The target is an aminoglycoside phosphotransferase from a member of the Streptomycetaceae, possibly one domain of the full protein: MGLGDAAVDLIAAWYLLPAHARGVFRTALRADDAAWARGRGWALSTALGELRYYRDSNPAMVTIARHVIREVLTDDGSAP
The starting binder is a nanobody, numbered straight along its chain: QVQLVESGGGLVQPGGSLRLSCAASGFTISNYLMSWVRQAPGEGFEWVSSIPSSGRTYDGDSAKGRFTTSRDDAKNTLYLQMSNLQPEDTGVYYCATLLISGGRITSVSWGQGTQVTVSS

Enzymes of this family inactivate aminoglycoside antibiotics by phosphorylating them. The site considered here is mostly helical. Along one helix lie the target's Val8, Asp9, Ile11, Ala12, Tyr15 and Leu16, largely greasy but with an acid among them. A second stretch offers Phe25, Ala28 and Leu29, with the positive Arg30 just beyond. A third region brings Glu50, Tyr53, Tyr54 and Met61.

The starting nanobody meets this surface with all three of its variable loops, the CDRs, and part of its framework. In CDR3, Leu98 nestles among Ile11, Ala12, Tyr15 and Leu16, while Ile105 lies against Tyr15, Glu50 and Met61. In the framework, Trp47 covers Leu17, Val24, Phe25 and Ala28.

Structures and outcomes alike are computed, not measured: each effect comes from comparing a structure prediction model's interface scores for two designs. Whether any of these designs really binds is unknown.

What happens when a CDR2 residue facing no target residue and a CDR3 residue in the thick of the interface change together, as Ser54→Gln/Ile105→Val? The variant is predicted to be strongly beneficial, and it becomes the best design so far. Val105 keeps all of Ile105's contacts, including backbone hydrogen bonds to Glu50 and Tyr54, and Gln54 still meets nothing. The visible gains are elsewhere: the binder's Arg56 side chain now hydrogen-bonds to the backbone of Ala28, and Arg104 reaches Glu50, whose opposite charge probably suits it. Which swap brings this about, the contacts do not say.

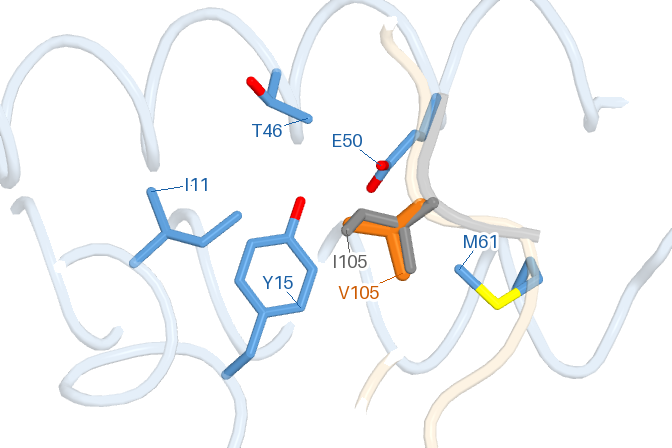
Ile105→Val in close-up, with the old side chain in gray, the new one in orange and the target's Ile11, Tyr15, Thr46, Glu50 and Met61 in blue. Only one of the repeated predictions is pictured each time, with dashes for its possible hydrogen bonds; the text follows the consensus of the predictions, so the two can differ.

Can two polar CDR2 residues be exchanged for greasy ones, Arg56→Ile/Tyr58→Ile? Predicted binding is greatly reduced, so the best design so far stays as it was. Arg56 had been bonded to the backbone of Ala28 and lying along Arg30; Ile56 holds nothing steadily. Tyr58 had hydrogen-bonded to Asp9; Ile58 rests on Phe25, Ala28 and Leu29 instead. Phe45 also loses its hold on Pro18 and His20. A likely reason is that isoleucine's side chain cannot form hydrogen bonds.

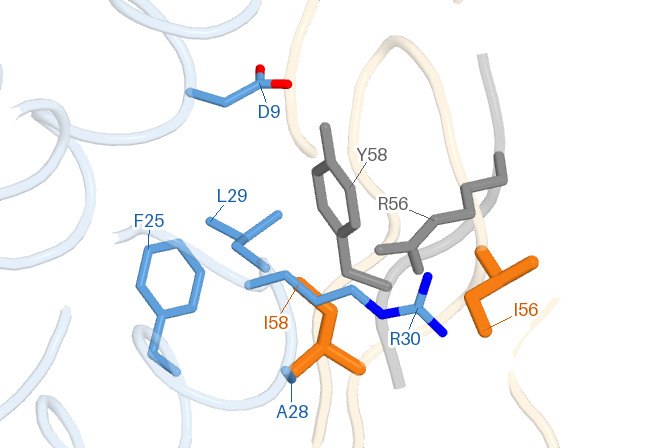
Tyr58→Ile and Arg56→Ile beside the target's Asp9, Phe25, Ala28, Leu29 and Arg30.

Would tyrosines do well at a silent CDR2 position and in the greasy heart of CDR3, with Gln54→Tyr/Leu98→Tyr? The pair is computed to be strongly unfavorable and is set aside. Tyr54 finds no steady partner, just like Gln54. Tyr98 keeps Tyr15 and Leu16 but gives up Ile11 and Ala12, and the whole binder shifts on the target. Perhaps a larger, more polar side chain fits this greasy pocket poorly, though Tyr54 may share the blame.

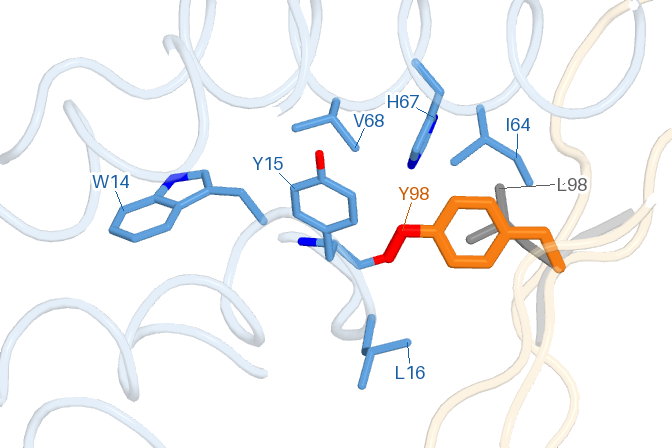
Leu98→Tyr, with the old binder laid onto the new pose, near the target's Trp14, Tyr15, Leu16, Ile64, His67 and Val68.

What if neighboring CDR3 residues become a long charged one and a greasy one, Val105→Arg/Thr106→Leu? The predicted effect is strongly negative, and the earlier design is kept. Val105 had sat against Tyr15, Glu50 and Met61, its backbone bonded to Glu50 and Tyr54; Thr106 had only grazed Tyr54 and Met61. With both changed, the model no longer places the binder with confidence, so there are no new contacts to trust. Arginine may simply be too long and too charged for a spot beside Tyr15 and Met61, even with Glu50 close by.

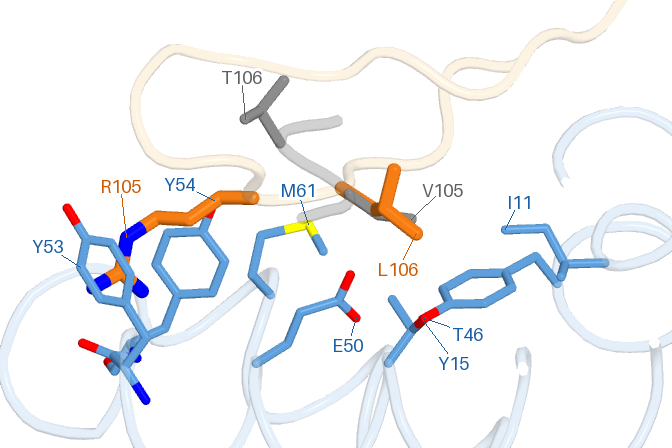
Val105→Arg and Thr106→Leu, laid onto the earlier design's pose, with the target's Ile11, Tyr15, Thr46, Glu50, Tyr53, Tyr54 and Met61.

Now two gentle swaps: how does Asp59→Glu/Leu98→Met fare, one at the edge of CDR2 and one in the CDR3 pocket? It is predicted to be beneficial, by a plain rather than a large margin, and it is carried forward. Glu59 grazes Ala28 just as Asp59 did. Met98 touches the same four residues as Leu98: Ile11, Ala12, Tyr15 and Leu16. Methionine is greasy and similar in size, which would explain why the pocket accepts it, but the contacts do not show where the gain arises.

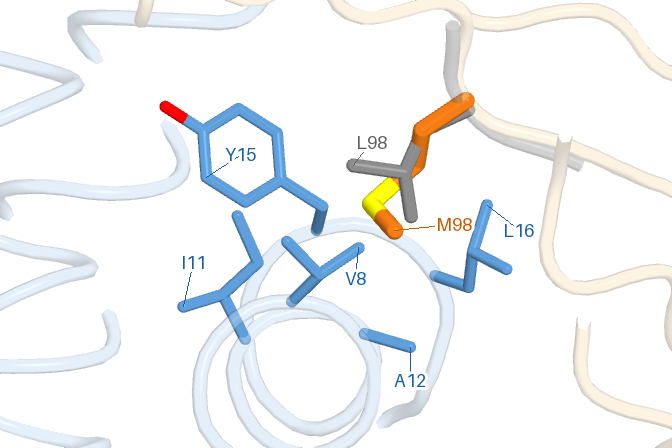
Leu98→Met among the target's Val8, Ile11, Ala12, Tyr15 and Leu16.

Further along CDR3, can a glycine take on a side chain while its arginine neighbor shrinks, Gly103→Asn/Arg104→Ser? This variant is expected to reduce affinity, plainly though not drastically, and it is not kept. Asn103 adds light touches to Gly2 and Leu3. Arg104 had spread over Glu50, Tyr53 and Tyr54, whereas Ser104 only skims Thr46, Glu50 and Tyr54. Ala96 and Trp110 also let go of Leu16. A short, neutral serine probably cannot replace a long, positive side chain beside Glu50.

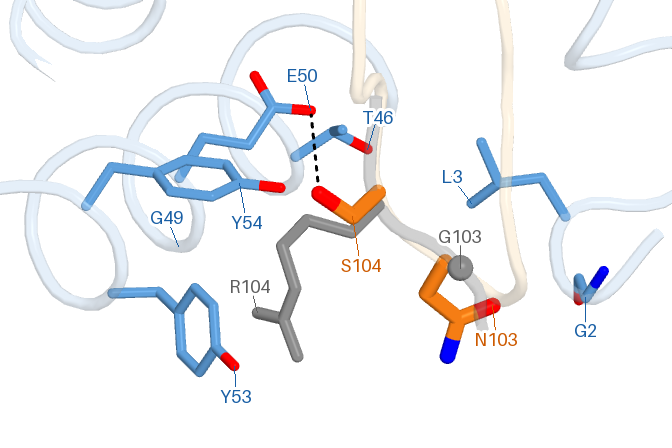
Arg104→Ser and Gly103→Asn near the target's Gly2, Leu3, Thr46, Gly49, Glu50, Tyr53 and Tyr54.

How much bulk will the CDR3 pocket take if Gln54→Tyr/Met98→Trp/Ser107→Val arrive together? Computed binding is greatly reduced, and the best design so far remains. Met98 had filled the space among Ile11, Ala12, Tyr15 and Leu16, Ser107 had lightly met Met61, and Gln54 had met nothing. The new binder has no reliable placement. Tryptophan may be too large for the pocket, but Tyr54 is present here as it was alongside Tyr98, so position 98 cannot be blamed alone.

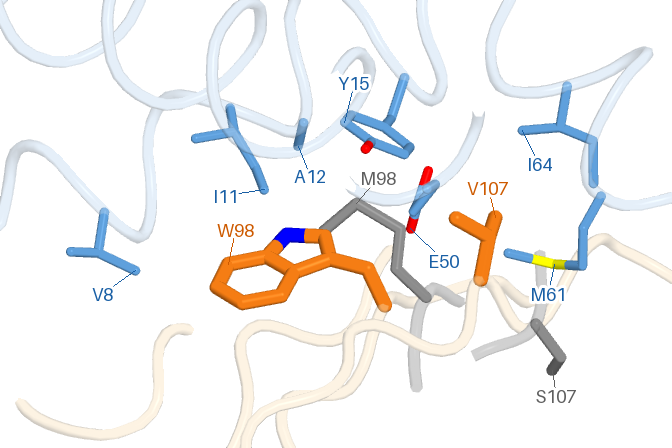
Met98→Trp and Ser107→Val with the target's Val8, Ile11, Ala12, Tyr15, Glu50, Met61 and Ile64.

Can the interface spare two arginines at once, one in CDR2 and one in CDR3, as in Arg56→Ile/Arg104→Ser? The model's answer is strongly unfavorable, and both arginines stay. Ile56 loses the hydrogen bond to Ala28's backbone and the contact with Arg30. Ser104 trades a broad hold on Glu50, Tyr53 and Tyr54 for a light brush with Thr46 and Glu50. Both replacements are shorter and uncharged, which probably costs reach at each end of the interface.

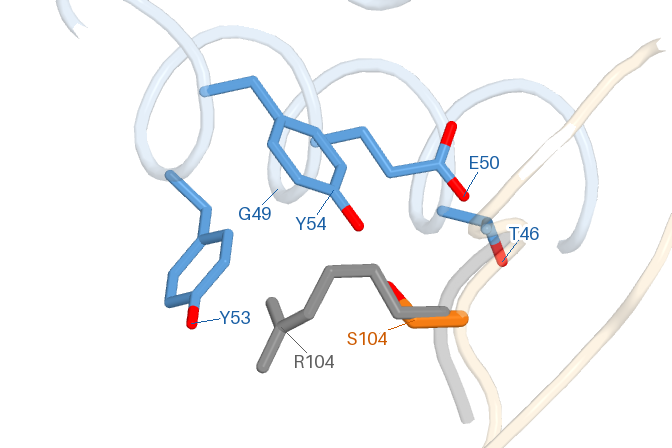
Arg104→Ser beside the target's Thr46, Gly49, Glu50, Tyr53 and Tyr54.

Is more contact always better? Consider Leu33→Tyr/Ser50→Ala, in CDR1 and CDR2. The pair is predicted to be strongly deleterious, so neither swap is kept. Yet Tyr33 touches more than Leu33 did: Asp9 as before, plus Ala12, Leu16 and Phe25. Ala50 loses only a faint touch on Phe25. The cost appears nearby, where Arg56 loses Ala28 and Arg30, and Met98 loses Leu16. The larger tyrosine may crowd its neighbors out of place.

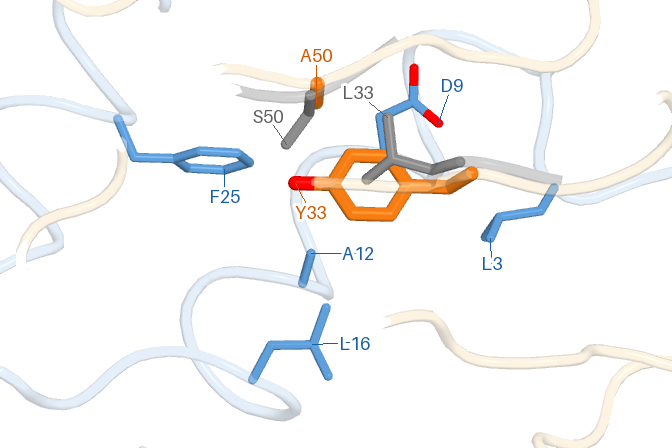
Leu33→Tyr and Ser50→Ala with the target's Leu3, Asp9, Ala12, Leu16 and Phe25.

What does CDR2 do with three changes, Ser50→Thr/Arg56→Asn/Tyr58→Asp? Predicted affinity falls sharply, and the best design so far is unchanged. Thr50 does settle against Phe25, and Leu33 gains Ala12. But Asn56 holds nothing steadily, and Asp58 sits on Ala28 without Tyr58's hydrogen bond to Asp9. Met98 and Trp110 also leave Leu16. Putting a negative side chain where the partner had been a negative aspartate is a plausible part of the trouble.

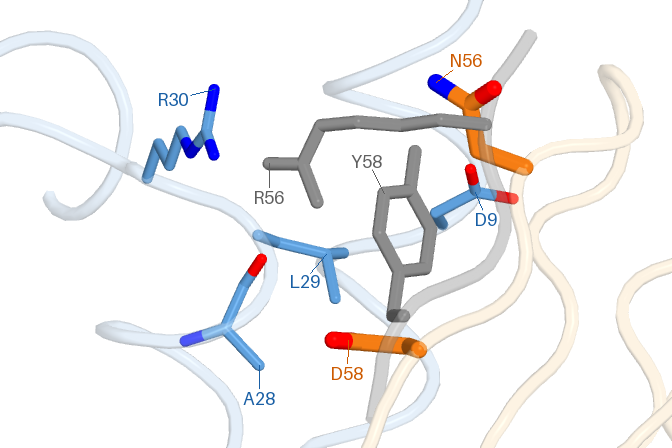
Tyr58→Asp and Arg56→Asn near the target's Asp9, Ala28, Leu29 and Arg30.

Suppose CDR2 keeps its aromatic ring but loses the hydroxyl, while CDR3 receives a proline: Tyr58→Phe/Val105→Pro. Is that tolerated? The predicted effect is strongly negative, and the variant is dropped. Tyr58 had hydrogen-bonded to Asp9 and leaned on Leu29; Val105 had its familiar place at Tyr15, Glu50 and Met61. The model finds no trustworthy position for the new binder. Phenylalanine has no polar group to offer Asp9, which may matter, but the proline's share cannot be separated.

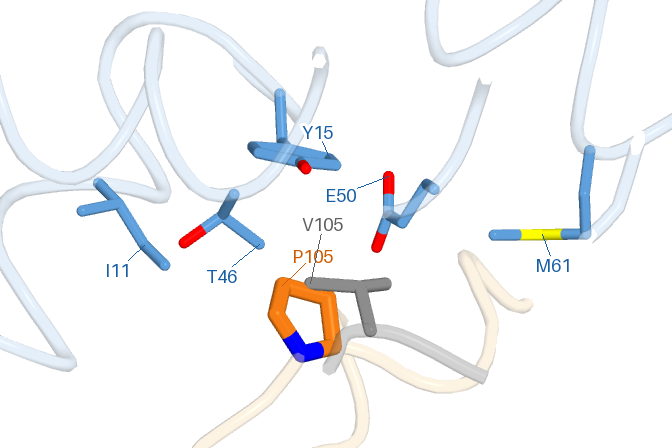
Val105→Pro with the target's Ile11, Tyr15, Thr46, Glu50 and Met61.

Could extra positive charge in CDR2 make up for a smaller residue in CDR3, as in Pro52→Lys/Tyr58→Arg/Val105→Ala? No: the combination is computed to be strongly unfavorable. It does win a salt bridge from Lys52 to Asp9, and Arg58 bonds to Ala28's backbone. But Arg56 loses its own bond there, along with its contact to Arg30. Ala105 keeps its backbone bonds to Glu50 and Tyr54 and still touches Tyr15, yet it no longer rests against Glu50 or Met61, probably because alanine is too small. The earlier design stays in front.

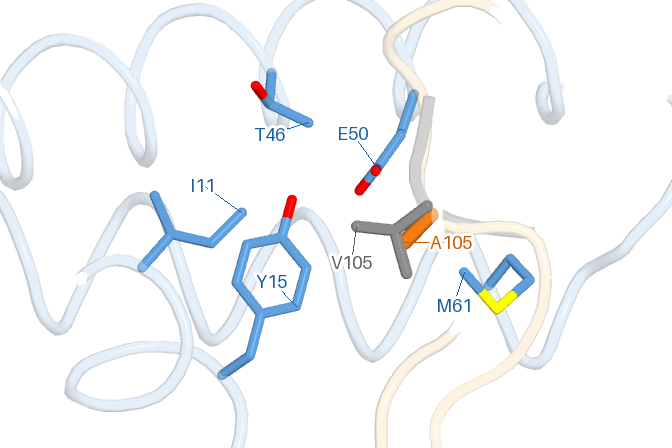
Val105→Ala with the target's Ile11, Tyr15, Thr46, Glu50 and Met61.

Does a small polar residue suffice where Tyr58 stands? Here it comes with two CDR2 companions, Gln54→Lys/Tyr58→Asn/Glu59→Val. Binding is predicted to be much weaker, and the swaps are not kept. None of the three new side chains holds the target steadily. Arg56 turns to a salt bridge with Asp9, but gives up Ala28's backbone and Arg30. Asparagine is polar, but it is shorter than tyrosine and has no aromatic ring, so it may not reach Asp9 and Leu29.

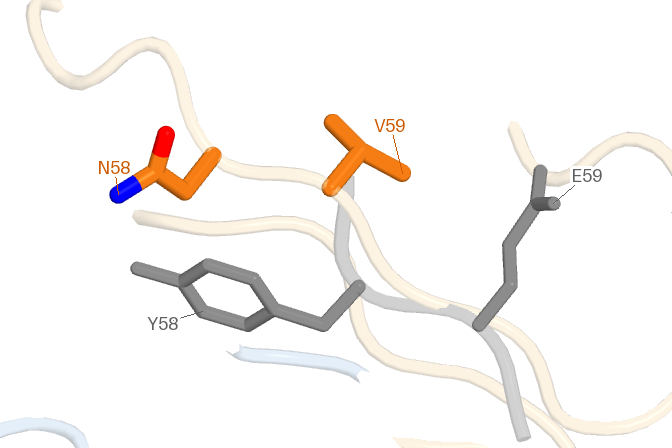
Tyr58→Asn and Glu59→Val, with the old binder laid onto the new pose and no target residue close enough to be drawn.

Can like replace like at one arginine and an aromatic stand in for another, while a charge enters CDR1, with Ser35→Asp/Arg56→Lys/Arg104→Tyr? The variant is expected to reduce affinity greatly, and the best design so far holds. Lys56 keeps the positive charge but none of Arg56's steady contacts. Tyr104 still covers Glu50 and Tyr53, adding Gly49 and losing Tyr54. Asp35 now presses on Leu16, while Ala96 and Met98 lose that same leucine. A charged side chain against a greasy one is a likely cost, though not provably the main one.

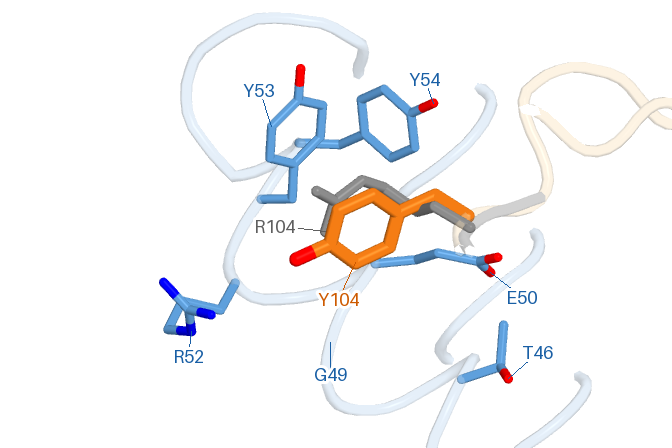
Arg104→Tyr with the target's Thr46, Gly49, Glu50, Arg52, Tyr53 and Tyr54.

What about three modest swaps, one in CDR2 and two in CDR3: Ser53→Lys/Ile100→Val/Gly103→Ala? Predicted binding is improved, by a plain margin, and all three are carried forward. Lys53 lightly meets Asp5, where opposite charges may help. Val100 settles against Leu3 and Val8, where Ile100 had only grazed Val8 and Ile11. Ala103 lightly touches Gly2, Leu3 and Thr46. Tyr58 gains Ala28 and Met98 gains Val8, while Ala96 loses Leu16. No single swap can claim the credit.

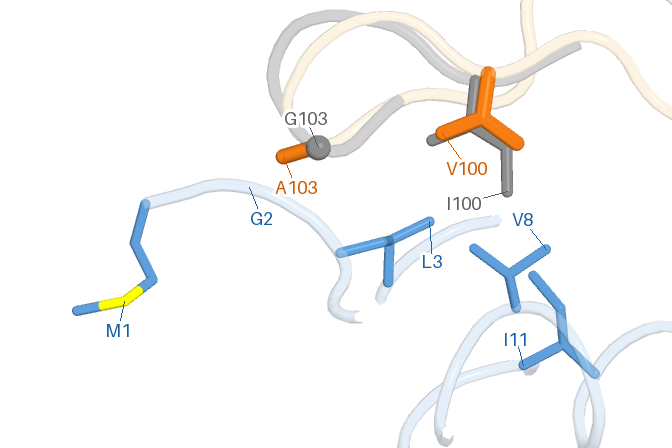
Ile100→Val and Gly103→Ala near the target's Met1, Gly2, Leu3, Val8 and Ile11.

On this improved background, is arginine any more welcome, at Ser50→Arg/Val105→Arg? The pair is predicted to be strongly deleterious, and the best design so far is retained. Ser50 had faintly touched Phe25; Val105 had lain against Tyr15, Glu50 and Met61 with a backbone bond to Glu50. No dependable placement comes out of the model. As before, a long charged side chain at 105 looks mismatched to its greasy neighbors, though Arg50 may contribute.

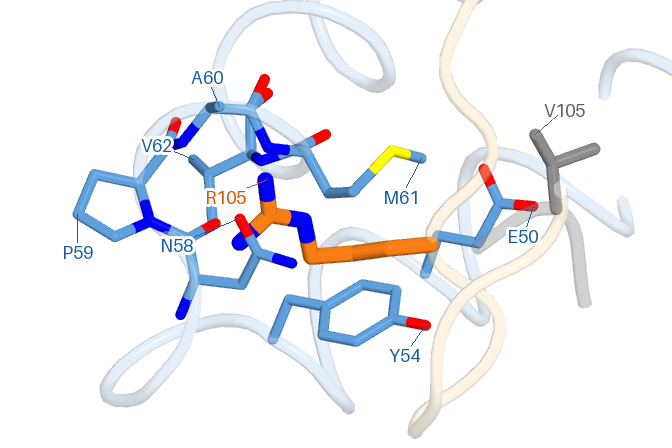
Val105→Arg, laid onto the earlier design's pose, with the target's Glu50, Tyr54, Asn58, Pro59, Ala60, Met61 and Val62.

If Val100 returns to isoleucine and a nearby glycine gains a side chain, Val100→Ile/Gly102→Val, does CDR3 hold? The predicted effect is strongly negative, so both residues stay as they were. Val100 had rested on Leu3 and Val8, and Gly102 had shared a backbone-to-backbone hydrogen bond with Leu3. Now the binder's placement is uncertain. Isoleucine was present at 100 in earlier designs that the model placed well, so suspicion falls on the added bulk at 102, without proof.

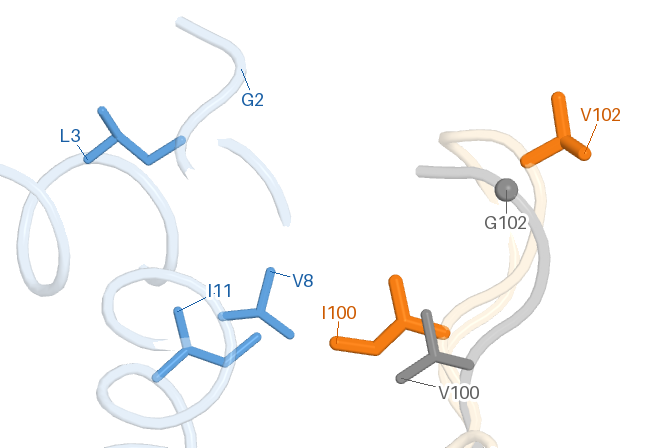
Val100→Ile and Gly102→Val with the target's Gly2, Leu3, Val8 and Ile11.

And does losing Tyr58's hydroxyl look any better beside a different partner, Tyr58→Phe/Val105→Asn? It does not: the variant is computed to be strongly unfavorable, and the best design so far stands. Tyr58 had bonded to Asp9 and rested on Ala28 and Leu29. Val105 had met Tyr15, Glu50 and Met61. Again the model offers no placement to rely on. The missing hydroxyl and the polar asparagine in a largely greasy spot are both plausible causes, and they cannot be told apart.

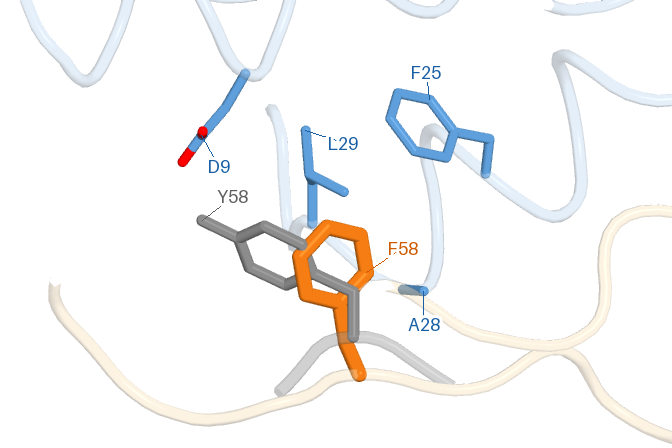
Tyr58→Phe, laid onto the earlier design's pose, with the target's Asp9, Phe25, Ala28 and Leu29.

The overall best is therefore the variant that brought in Lys53, Val100 and Ala103, on top of Gln54, Val105, Glu59 and Met98. It is predicted to be far better than the starting nanobody: QVQLVESGGGLVQPGGSLRLSCAASGFTISNYLMSWVRQAPGEGFEWVSSIPKQGRTYEGDSAKGRFTTSRDDAKNTLYLQMSNLQPEDTGVYYCATMLVSGARVTSVSWGQGTQVTVSS

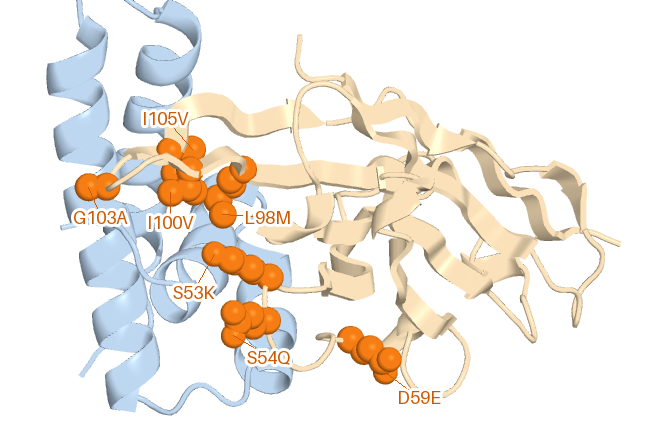
The whole final complex, with the target in pale blue, the binder in pale orange and the side chains that differ from the start as orange spheres.

So what does this target want from a binder? The predictions favor a greasy, unbranched or modestly sized side chain at 98, in the pocket of Ile11, Ala12, Tyr15 and Leu16. Leucine serves and methionine appears in a better design, while tyrosine and tryptophan fail, each time with Tyr54 alongside. At 105 they favor a mid-sized greasy residue between Tyr15 and Met61: isoleucine and valine both work, whereas alanine, proline, asparagine and arginine all appear in losing combinations.

In CDR2, Tyr58 seems to matter for both its ring and its hydroxyl, which together serve Asp9 and Leu29. Isoleucine, aspartate, phenylalanine, arginine and asparagine all fare badly there, though never alone. Arg56 is best left as it is, since neither isoleucine, asparagine nor even lysine keeps its hold on Ala28's backbone. Arg104 likewise suits Glu50 and its tyrosine neighbors better than serine or tyrosine seems to, again always in company.

Small residues look right around 102 and 103, near Leu3, and Leu33 is best not enlarged. Phe45, Trp47 and Trp110 also carry contacts, but they are never changed, so nothing is learned about alternatives. What to avoid, then, is bulk in the pocket at 98, charge at 105, and any new contact, even a salt bridge to Asp9, that costs Arg56 or Tyr58 its place.